Biochemist: How does a small protein grip a surface where greasy side chains, charged groups and exposed loop backbone lie side by side? That is the problem posed by this site on arginine--tRNA ligase, and our starting point is a 92-residue minibinder.

The target sequence is: MSAVRFNIIRVSPEKGINFRWEDALSFESDSAPFIMYSHARACSISRRLKAAGHDVDALVAEVQDWYGLSDSAAALVKRIATFAEALNNSIVGQRPNLFSSYLLALATEYNRFYHDNHVMEDTGINSRNLALSETARELIAAGCEGLGIIAVESM

The starting binder is: MPSVLRRLNVITILVLLQNLDDDSEEALRSVLLFIASSFSEDEREEVFEELRESADDDVGEAFKRILRRNDGDPDVDALLREIFRSPGRDAR

Folding the sequences together gives this model.
């Protein structure tokens, strides 16, 4: 379980073994539902586009122009960029509450992004916003798996 | 390197390079140092090759700006030079 949860980050099994799930989960008792709701929102976007016949992975892979992000999109990317550092600091420092706080911040910034930025627009699919939503979806899922929180795909 | 992880790293680095400010430069350093410590040269080259294919002239200018900073991390600077170095100087 733990080795699979950290395959995005190459953390030694000995360091991962010292990580205590109960410490992470007990730190913010109402945070888990909010993180799970955030993941479900991202999954809903992906599911609707796939049901409509779009190749989500291909749309994401083709995006190359990232200039001019909204404030909320830029904040989301900066949060995404520190995922590995936050996880490593939590494990090395034996501070699992730091990583659960990170995931809450990630979910919070994803929901602000979701509110301000639309994937489905009048002109078609905004592939940049889709790429950010898909990235957040994968990281929230990986983070939840690392904390033993089941990622919810629908609300 | 799994393909989803490669895509994640490529997107994150491109976004940070195309939207540089003090915070995004700090985030970029974190990503690059993680890649250097977590992946072999062959694995990170998969990320860097895709970055080179996706980079435009403005990304090149952002790269030069980072390299000119006096307080830059030498390990980050070396990785940035690796990313944007033309292999074999093929300017054909």
């Amino acid at each position: 379980m733990s080795a699979v949860r950290f395959n995005i980050i190459r953390v030694s099994p000995e360091k991962g073994i010292n990580f205590r799930w109960e410490d992470a989960l007990s730190f913010e008792s109402d945070s888990a539902p909010f993180i799970m709701y955030s993941h479900a929102r991202a999954c809903s976007i992906s599911r609707r586009l796939k049901a409509a016949g779009h190749d989500v992975d291909a749309l994401v892979a083709e995006v190359q122009d990232w200039y001019g992000l909204s404030d909320s999109a830029a904040a989301l990317v900066k949060r995404i960029a520190t995922f590995a550092e936050a996880l490593n600091n939590s494990i090395v420092g034996q501070r699992p509450n730091l990583f659960s706080s990170y995931l809450l911040a990630l979910a919070t910034e994803y929901n602000r992004f979701y509110h301000d930025n639309h994937v489905m627009e009048d002109t078609g699919i905004n592939s940049r916003n889709l790429a950010l939503s898909e990235t957040a979806r994968e990281l929230i899922a990986a983070g939840c798996e690392g904390l033993g929180i089941i990622a919810v795909e629908s609300m | 390197m799994p393909s989803v992880l490669r895509r994640l790293n490529v997107i994150t680095i491109l976004v940070l390079l195309q939207n540089l400010d003090d915070d995004s430069e700090e985030a970029l350093r974190s990503v690059l140092l993680f890649i250097a410590s977590s992946f072999s040269e062959d694995e990170r080259e998969e990320v860097f090759e895709e970055l080179r294919e996706s980079a435009d002239d403005d990304v090149g200018e952002a790269f030069k700006r980072i390299l000119r900073r006096n307080d830059g991390d030498p390990d980050v600077d070396a990785l940035l030079r690796e990313i944007f170095r033309s292999p074999g100087r093929d300017a054909r």

Structural biologist: Every structure here is modelled, and every verdict on binding is predicted from those models rather than measured. Each step alters the best design so far and is compared with it.

Biochemist: What comes of the first step, p.Val15Ser with p.Asp21Ser?

Structural biologist: The modelled interface deteriorates sharply, with no reliable placement of the binder. Val15 in helix 1 had rested against target Trp66 and Val77, while loop residue Asp21 paired with target Lys78. Serine offers neither a greasy surface nor a charge, so either loss could matter.

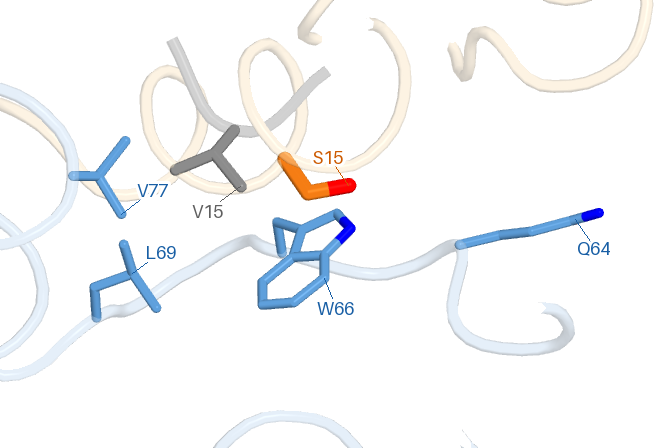
The p.Val15Ser variant is laid onto the earlier pose, with the old side chain gray, the new orange, and target Gln64, Trp66, Leu69 and Val77 blue. These views use one predicted model apiece and draw its polar contacts as dashes; a bond that most other predictions lack is treated as absent in the text.

Biochemist: And p.Asp23Glu with p.Leu33Arg?

Structural biologist: That is a better predicted binder, and both helix 2 substitutions carry forward. Asp23 simply touched target Lys78, whereas the longer Glu23 also forms a salt bridge. Arg33 pairs with target Glu85, where leucine had no lasting contact. Matching charges probably helps, though the two contributions are not separated here.

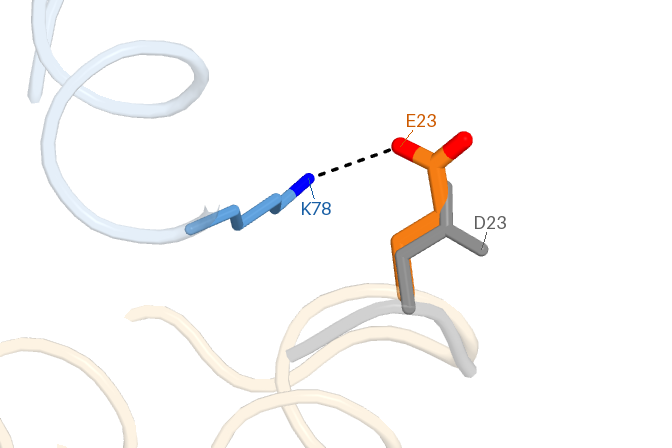
The p.Asp23Glu substitution is shown beside target Lys78.

Biochemist: What about p.Leu8Phe with p.Asp56His?

Structural biologist: The modelled interface deteriorates. In helix 1, Phe8 meets target Thr135 and Leu139 just as leucine did. The binder's loop loses Asp56's hydrogen bond and packing with target Tyr67, and His56 only grazes target Gln64, which may explain the decline.

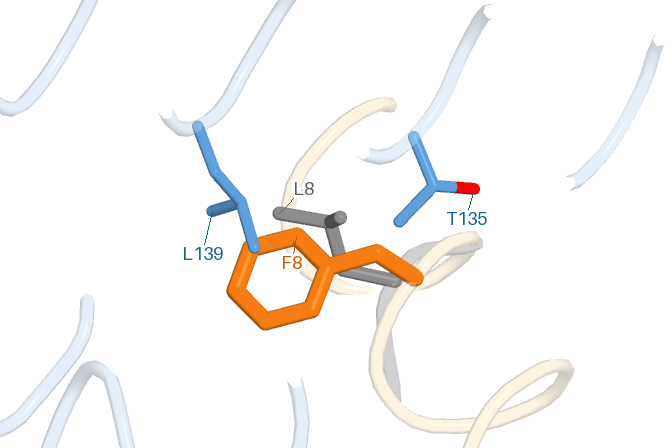
The p.Leu8Phe substitution appears with target Thr135 and Leu139.

Biochemist: How do p.Leu16Trp and p.Arg33Asn fare?

Structural biologist: They make a far poorer predicted binder, without a dependable pose. Tryptophan may be too bulky where Leu16 of helix 1 lay against target Val77, and neutral asparagine cannot replace the salt bridge to target Glu85.

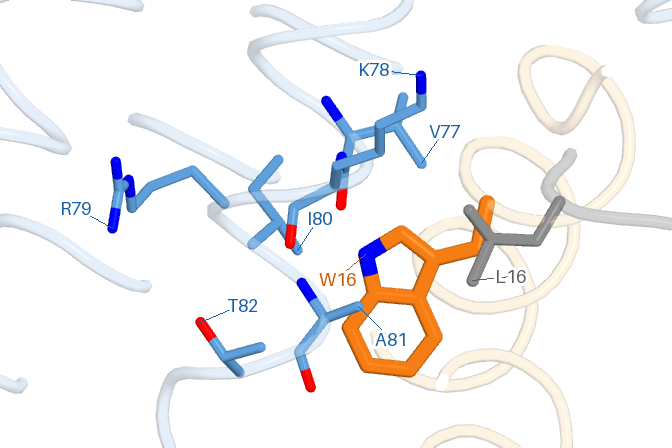
The p.Leu16Trp variant is laid onto the earlier pose near target Val77, Lys78 and Ala81.

Biochemist: What does p.Glu23Asn do alone?

Structural biologist: It gives a poorer predicted binder. Shorter and uncharged, Asn23 only brushes target Lys78, and binder Arg33 also loses its bridge to target Glu85. This suggests that glutamate's charge and reach help seat helix 2.

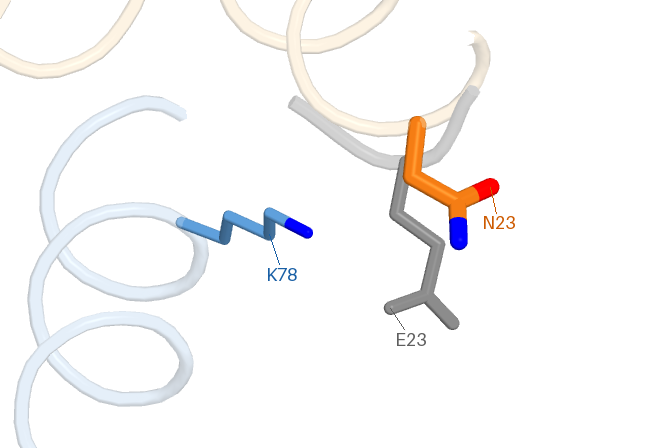
The p.Glu23Asn substitution is shown beside target Lys78.

Biochemist: And p.Arg33Tyr?

Structural biologist: The modelled interface deteriorates. Tyrosine gives up the salt bridge to target Glu85 and finds no stable partner, so a positive charge seems more useful here than an aromatic ring.

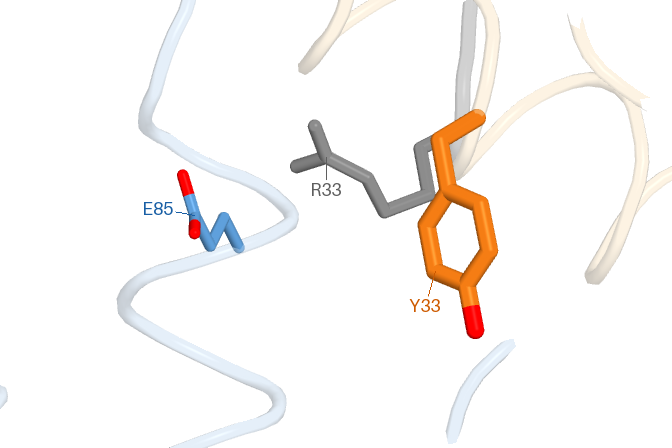
The p.Arg33Tyr substitution appears with target Glu85.

Biochemist: What follows from p.Gln18Tyr with p.Asp21Asn?

Structural biologist: A much poorer predicted binder, whose position is uncertain. Gln18 in helix 1 had hydrogen-bonded to the backbone of target Gln64, Trp66 and Tyr67, an arrangement tyrosine is unlikely to copy without an amide. Asn21 also removes a charge facing target Lys78, so either could be responsible.

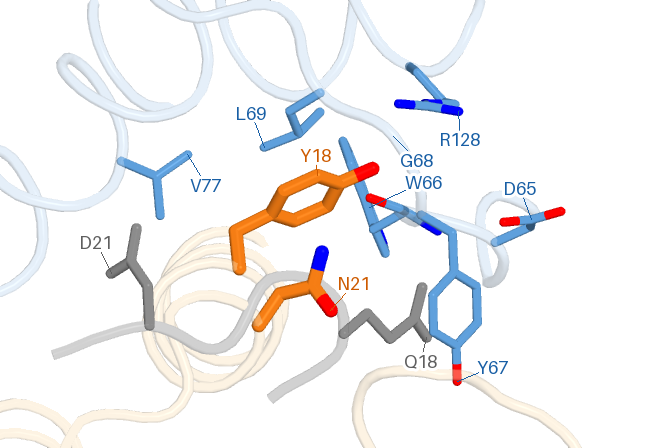
The variant with p.Gln18Tyr and p.Asp21Asn is laid onto the earlier pose near target Trp66, Tyr67 and Leu69.

Biochemist: How about p.Phe34Trp with p.Glu43Met?

Structural biologist: The modelled interface deteriorates greatly, and the binder shifts. In helix 2, Trp34 keeps phenylalanine's contact with target Ala84 but loses target Arg10. In helix 3, Met43 forfeits a salt bridge to that same arginine. Added bulk and lost charge are both plausible causes.

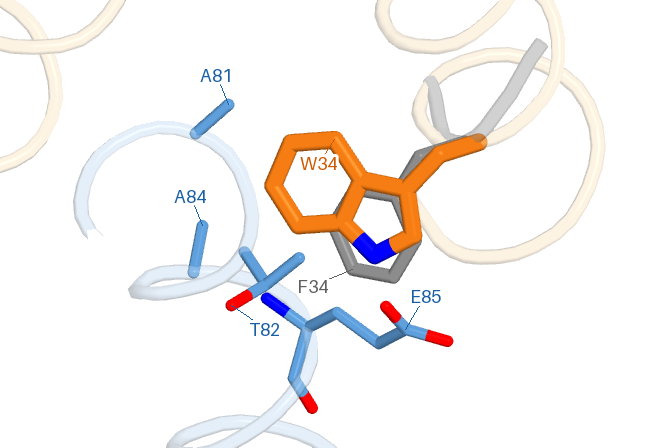
The p.Phe34Trp substitution is shown near target Ala84 and Glu85, with the old binder laid onto the new pose.

Biochemist: And p.Asn19Gln with p.Arg33Glu?

Structural biologist: This is a far poorer predicted binder, with no trustworthy pose. Loop residue Asn19 had hydrogen-bonded to the backbone of target Trp66, Gly68 and Leu69, and an extra methylene may misplace its amide. Glu33 could meanwhile repel target Glu85, arginine's former partner.

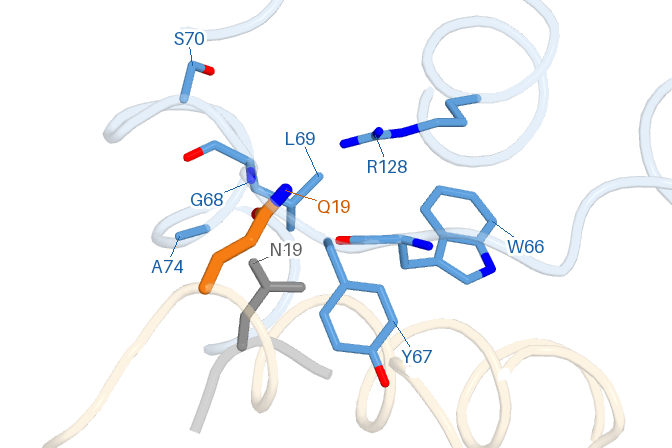
The p.Asn19Gln variant is laid onto the earlier pose near target Trp66, Gly68 and Leu69.

Biochemist: What happens with p.Val15Ala?

Structural biologist: The modelled interface improves, and Ala15 is kept. It still touches target Trp66 and Val77 while giving up target Leu69, and binder Leu16 now reaches target Lys78. A smaller nonpolar side chain that favors helices may let helix 1 settle more comfortably.

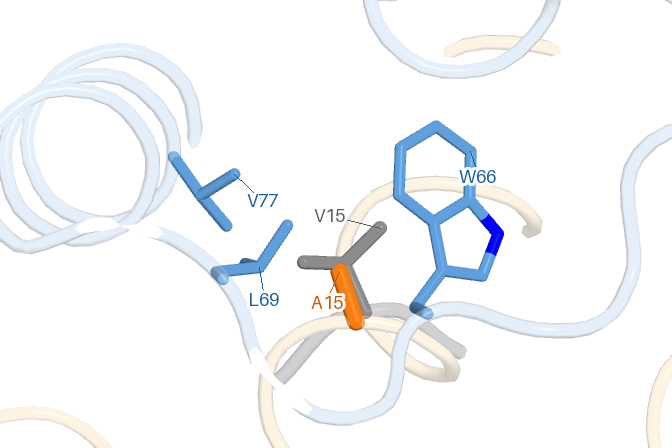
The p.Val15Ala substitution appears among target Trp66, Leu69 and Val77.

Biochemist: What about p.Phe34Ile with p.Ala91Arg?

Structural biologist: They give a better predicted binder, which becomes the best design so far. Ile34 retains contact with target Ala84 and adds target Glu85, while loop position 91 has no persistent partner before or after. That points toward isoleucine's fit, without isolating it.

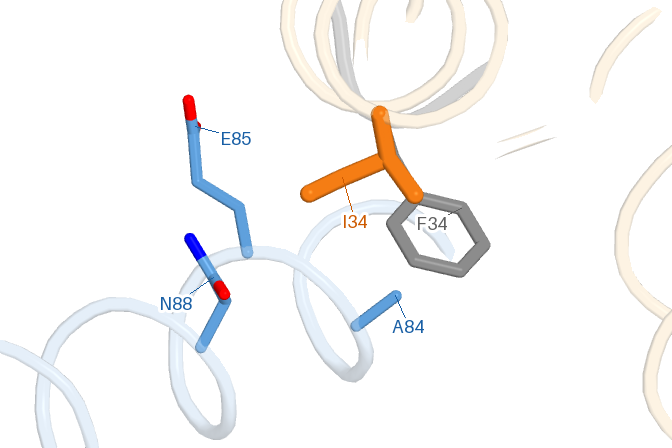
The p.Phe34Ile substitution is shown with target Ala84, Glu85 and Asn88.

Biochemist: How do p.Leu28Phe and p.Ser54Val fare?

Structural biologist: The modelled interface deteriorates markedly. Val54 in helix 3 lacks the hydroxyl that bonded to target Gln64. The binder moves, and its Asp21 loses the bridge to target Lys78. Position 28 in helix 2 holds no target residue either way, so any effect there is presumably indirect.

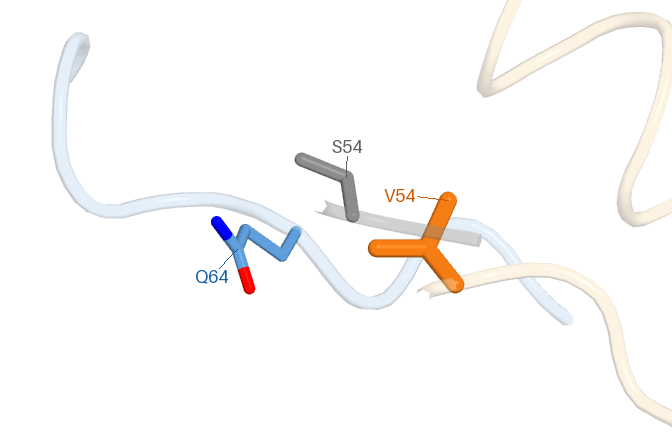
The p.Ser54Val substitution appears beside target Gln64.

Biochemist: And p.Thr12Trp with p.Asp58His?

Structural biologist: The result is a poorer predicted binder. Thr12 in helix 1 sat against target Ala81, whereas tryptophan spreads across target Trp66, Val77, Ile80, Leu132 and Thr135. His58 in helix 4 touches target Tyr67 as aspartate did. These contacts do not explain the decline.

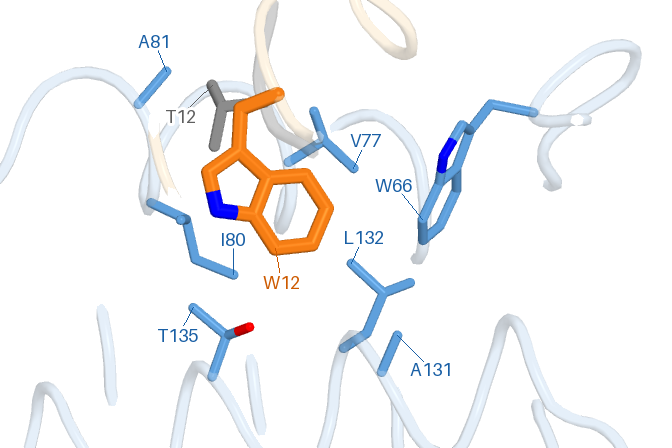
The p.Thr12Trp substitution is shown with target Trp66, Val77, Ile80, Ala81, Leu132 and Thr135.

Biochemist: What comes of p.Arg7Lys with p.Leu80Ala?

Structural biologist: The modelled interface holds about level, and neither substitution is kept. Lys7 in helix 1 trades arginine's salt bridge with target Glu138 for contact with target Ala61, so that bridge appears dispensable. Binder position 80, in helix 5, has no regular target contact in either form.

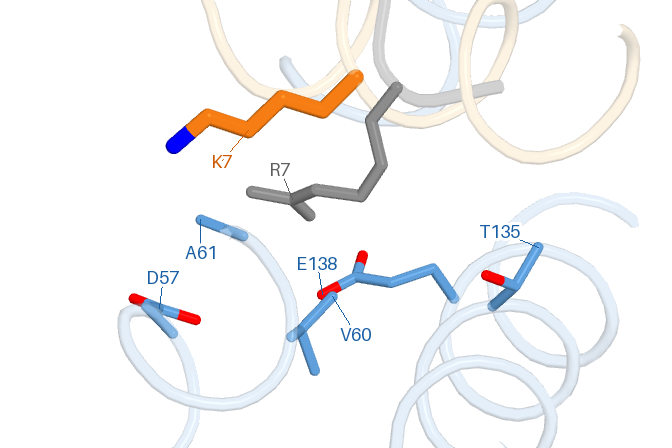
The p.Arg7Lys substitution appears with target Asp57, Ala61 and Glu138.

Biochemist: What about p.Met1Arg with p.Ala15Val?

Structural biologist: That is a much poorer predicted binder. Neither residue at the binder's tip engages the target, and Val15 touches target Trp66 and Val77 as alanine does. The contacts offer no explanation, though the result agrees with the earlier preference for alanine.

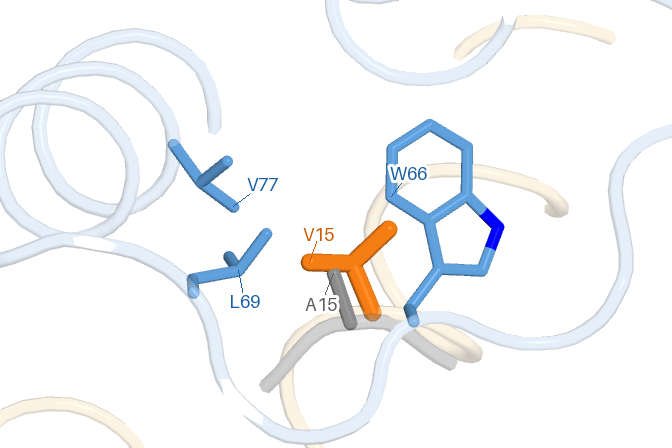
The p.Ala15Val substitution is shown among target Trp66, Leu69 and Val77.

Biochemist: And p.Arg7Glu with p.Ala15Pro?

Structural biologist: The modelled interface deteriorates, and the pose changes. Glu7 puts a negative charge near target Glu138, replacing attraction with likely repulsion. Pro15 still meets target Trp66 and Val77 but, lacking a backbone amide hydrogen, may distort helix 1.

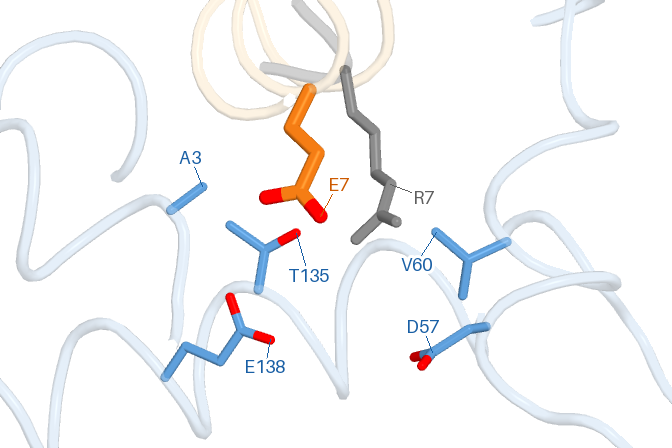
The p.Arg7Glu substitution appears with target Asp57, Val60 and Glu138.

Biochemist: How do p.Val4Ile and p.Leu8Gly fare?

Structural biologist: They yield a poorer predicted binder. In helix 1, Ile4 leans more fully on target Glu138 than valine did, while Gly8 swaps a faint touch on target Leu139 for one on target Thr135. Glycine's flexibility may weaken the helix, but the contacts leave the cause open.

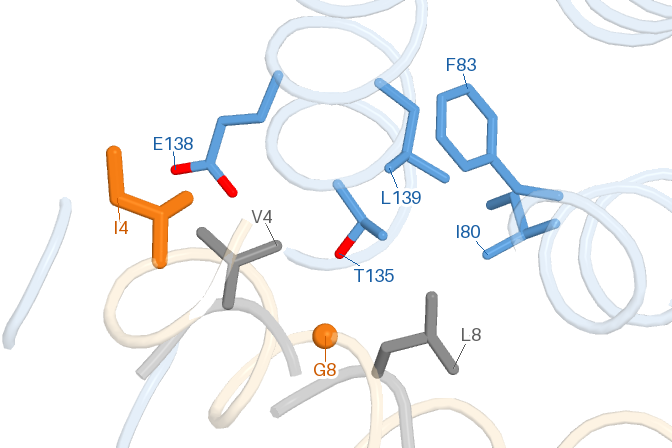
The p.Leu8Gly and p.Val4Ile substitutions are shown with target Thr135, Glu138 and Leu139.

Biochemist: Which design is best overall?

Structural biologist: The one carrying p.Val15Ala, p.Asp23Glu, p.Leu33Arg, p.Phe34Ile and p.Ala91Arg. It is a far better predicted binder than the start, with a confidently modelled interface.

Its sequence is: MPSVLRRLNVITILALLQNLDDESEEALRSVLRIIASSFSEDEREEVFEELRESADDDVGEAFKRILRRNDGDPDVDALLREIFRSPGRDRR

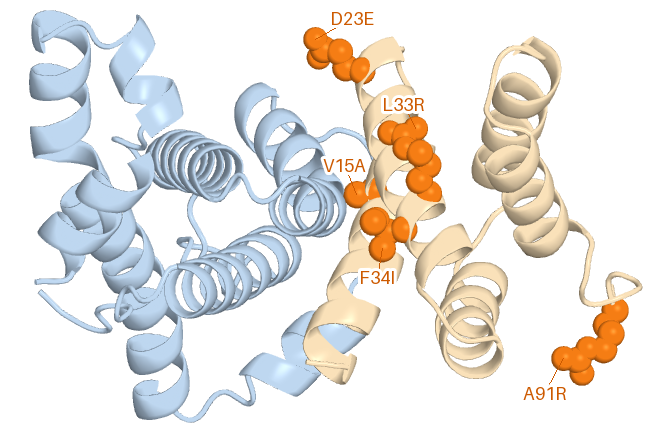
The whole final complex shows the target in pale blue and the binder in pale orange, with side chains that differ from the start as orange spheres.

Biochemist: So what does this target want from a binder?

Structural biologist: The predictions favor a small, nonpolar Ala15 against target Trp66 and Val77, an acidic Glu23 facing target Lys78, and a basic Arg33 facing target Glu85. Single substitutions support each of these. Less certainly, paired steps favor the amides of Gln18 and Asn19 for the target's loop backbone, Asp21 for target Lys78, Ile34 against target Ala84, and hydrogen bonds from Ser54 and Asp56 to target Gln64 and Tyr67.

The same predictions argue against removing those charges and hydrogen bonds. They also suggest avoiding tryptophan at binder positions 12, 16 and 34, acids opposite target Glu85 or Glu138, and proline or glycine within helix 1.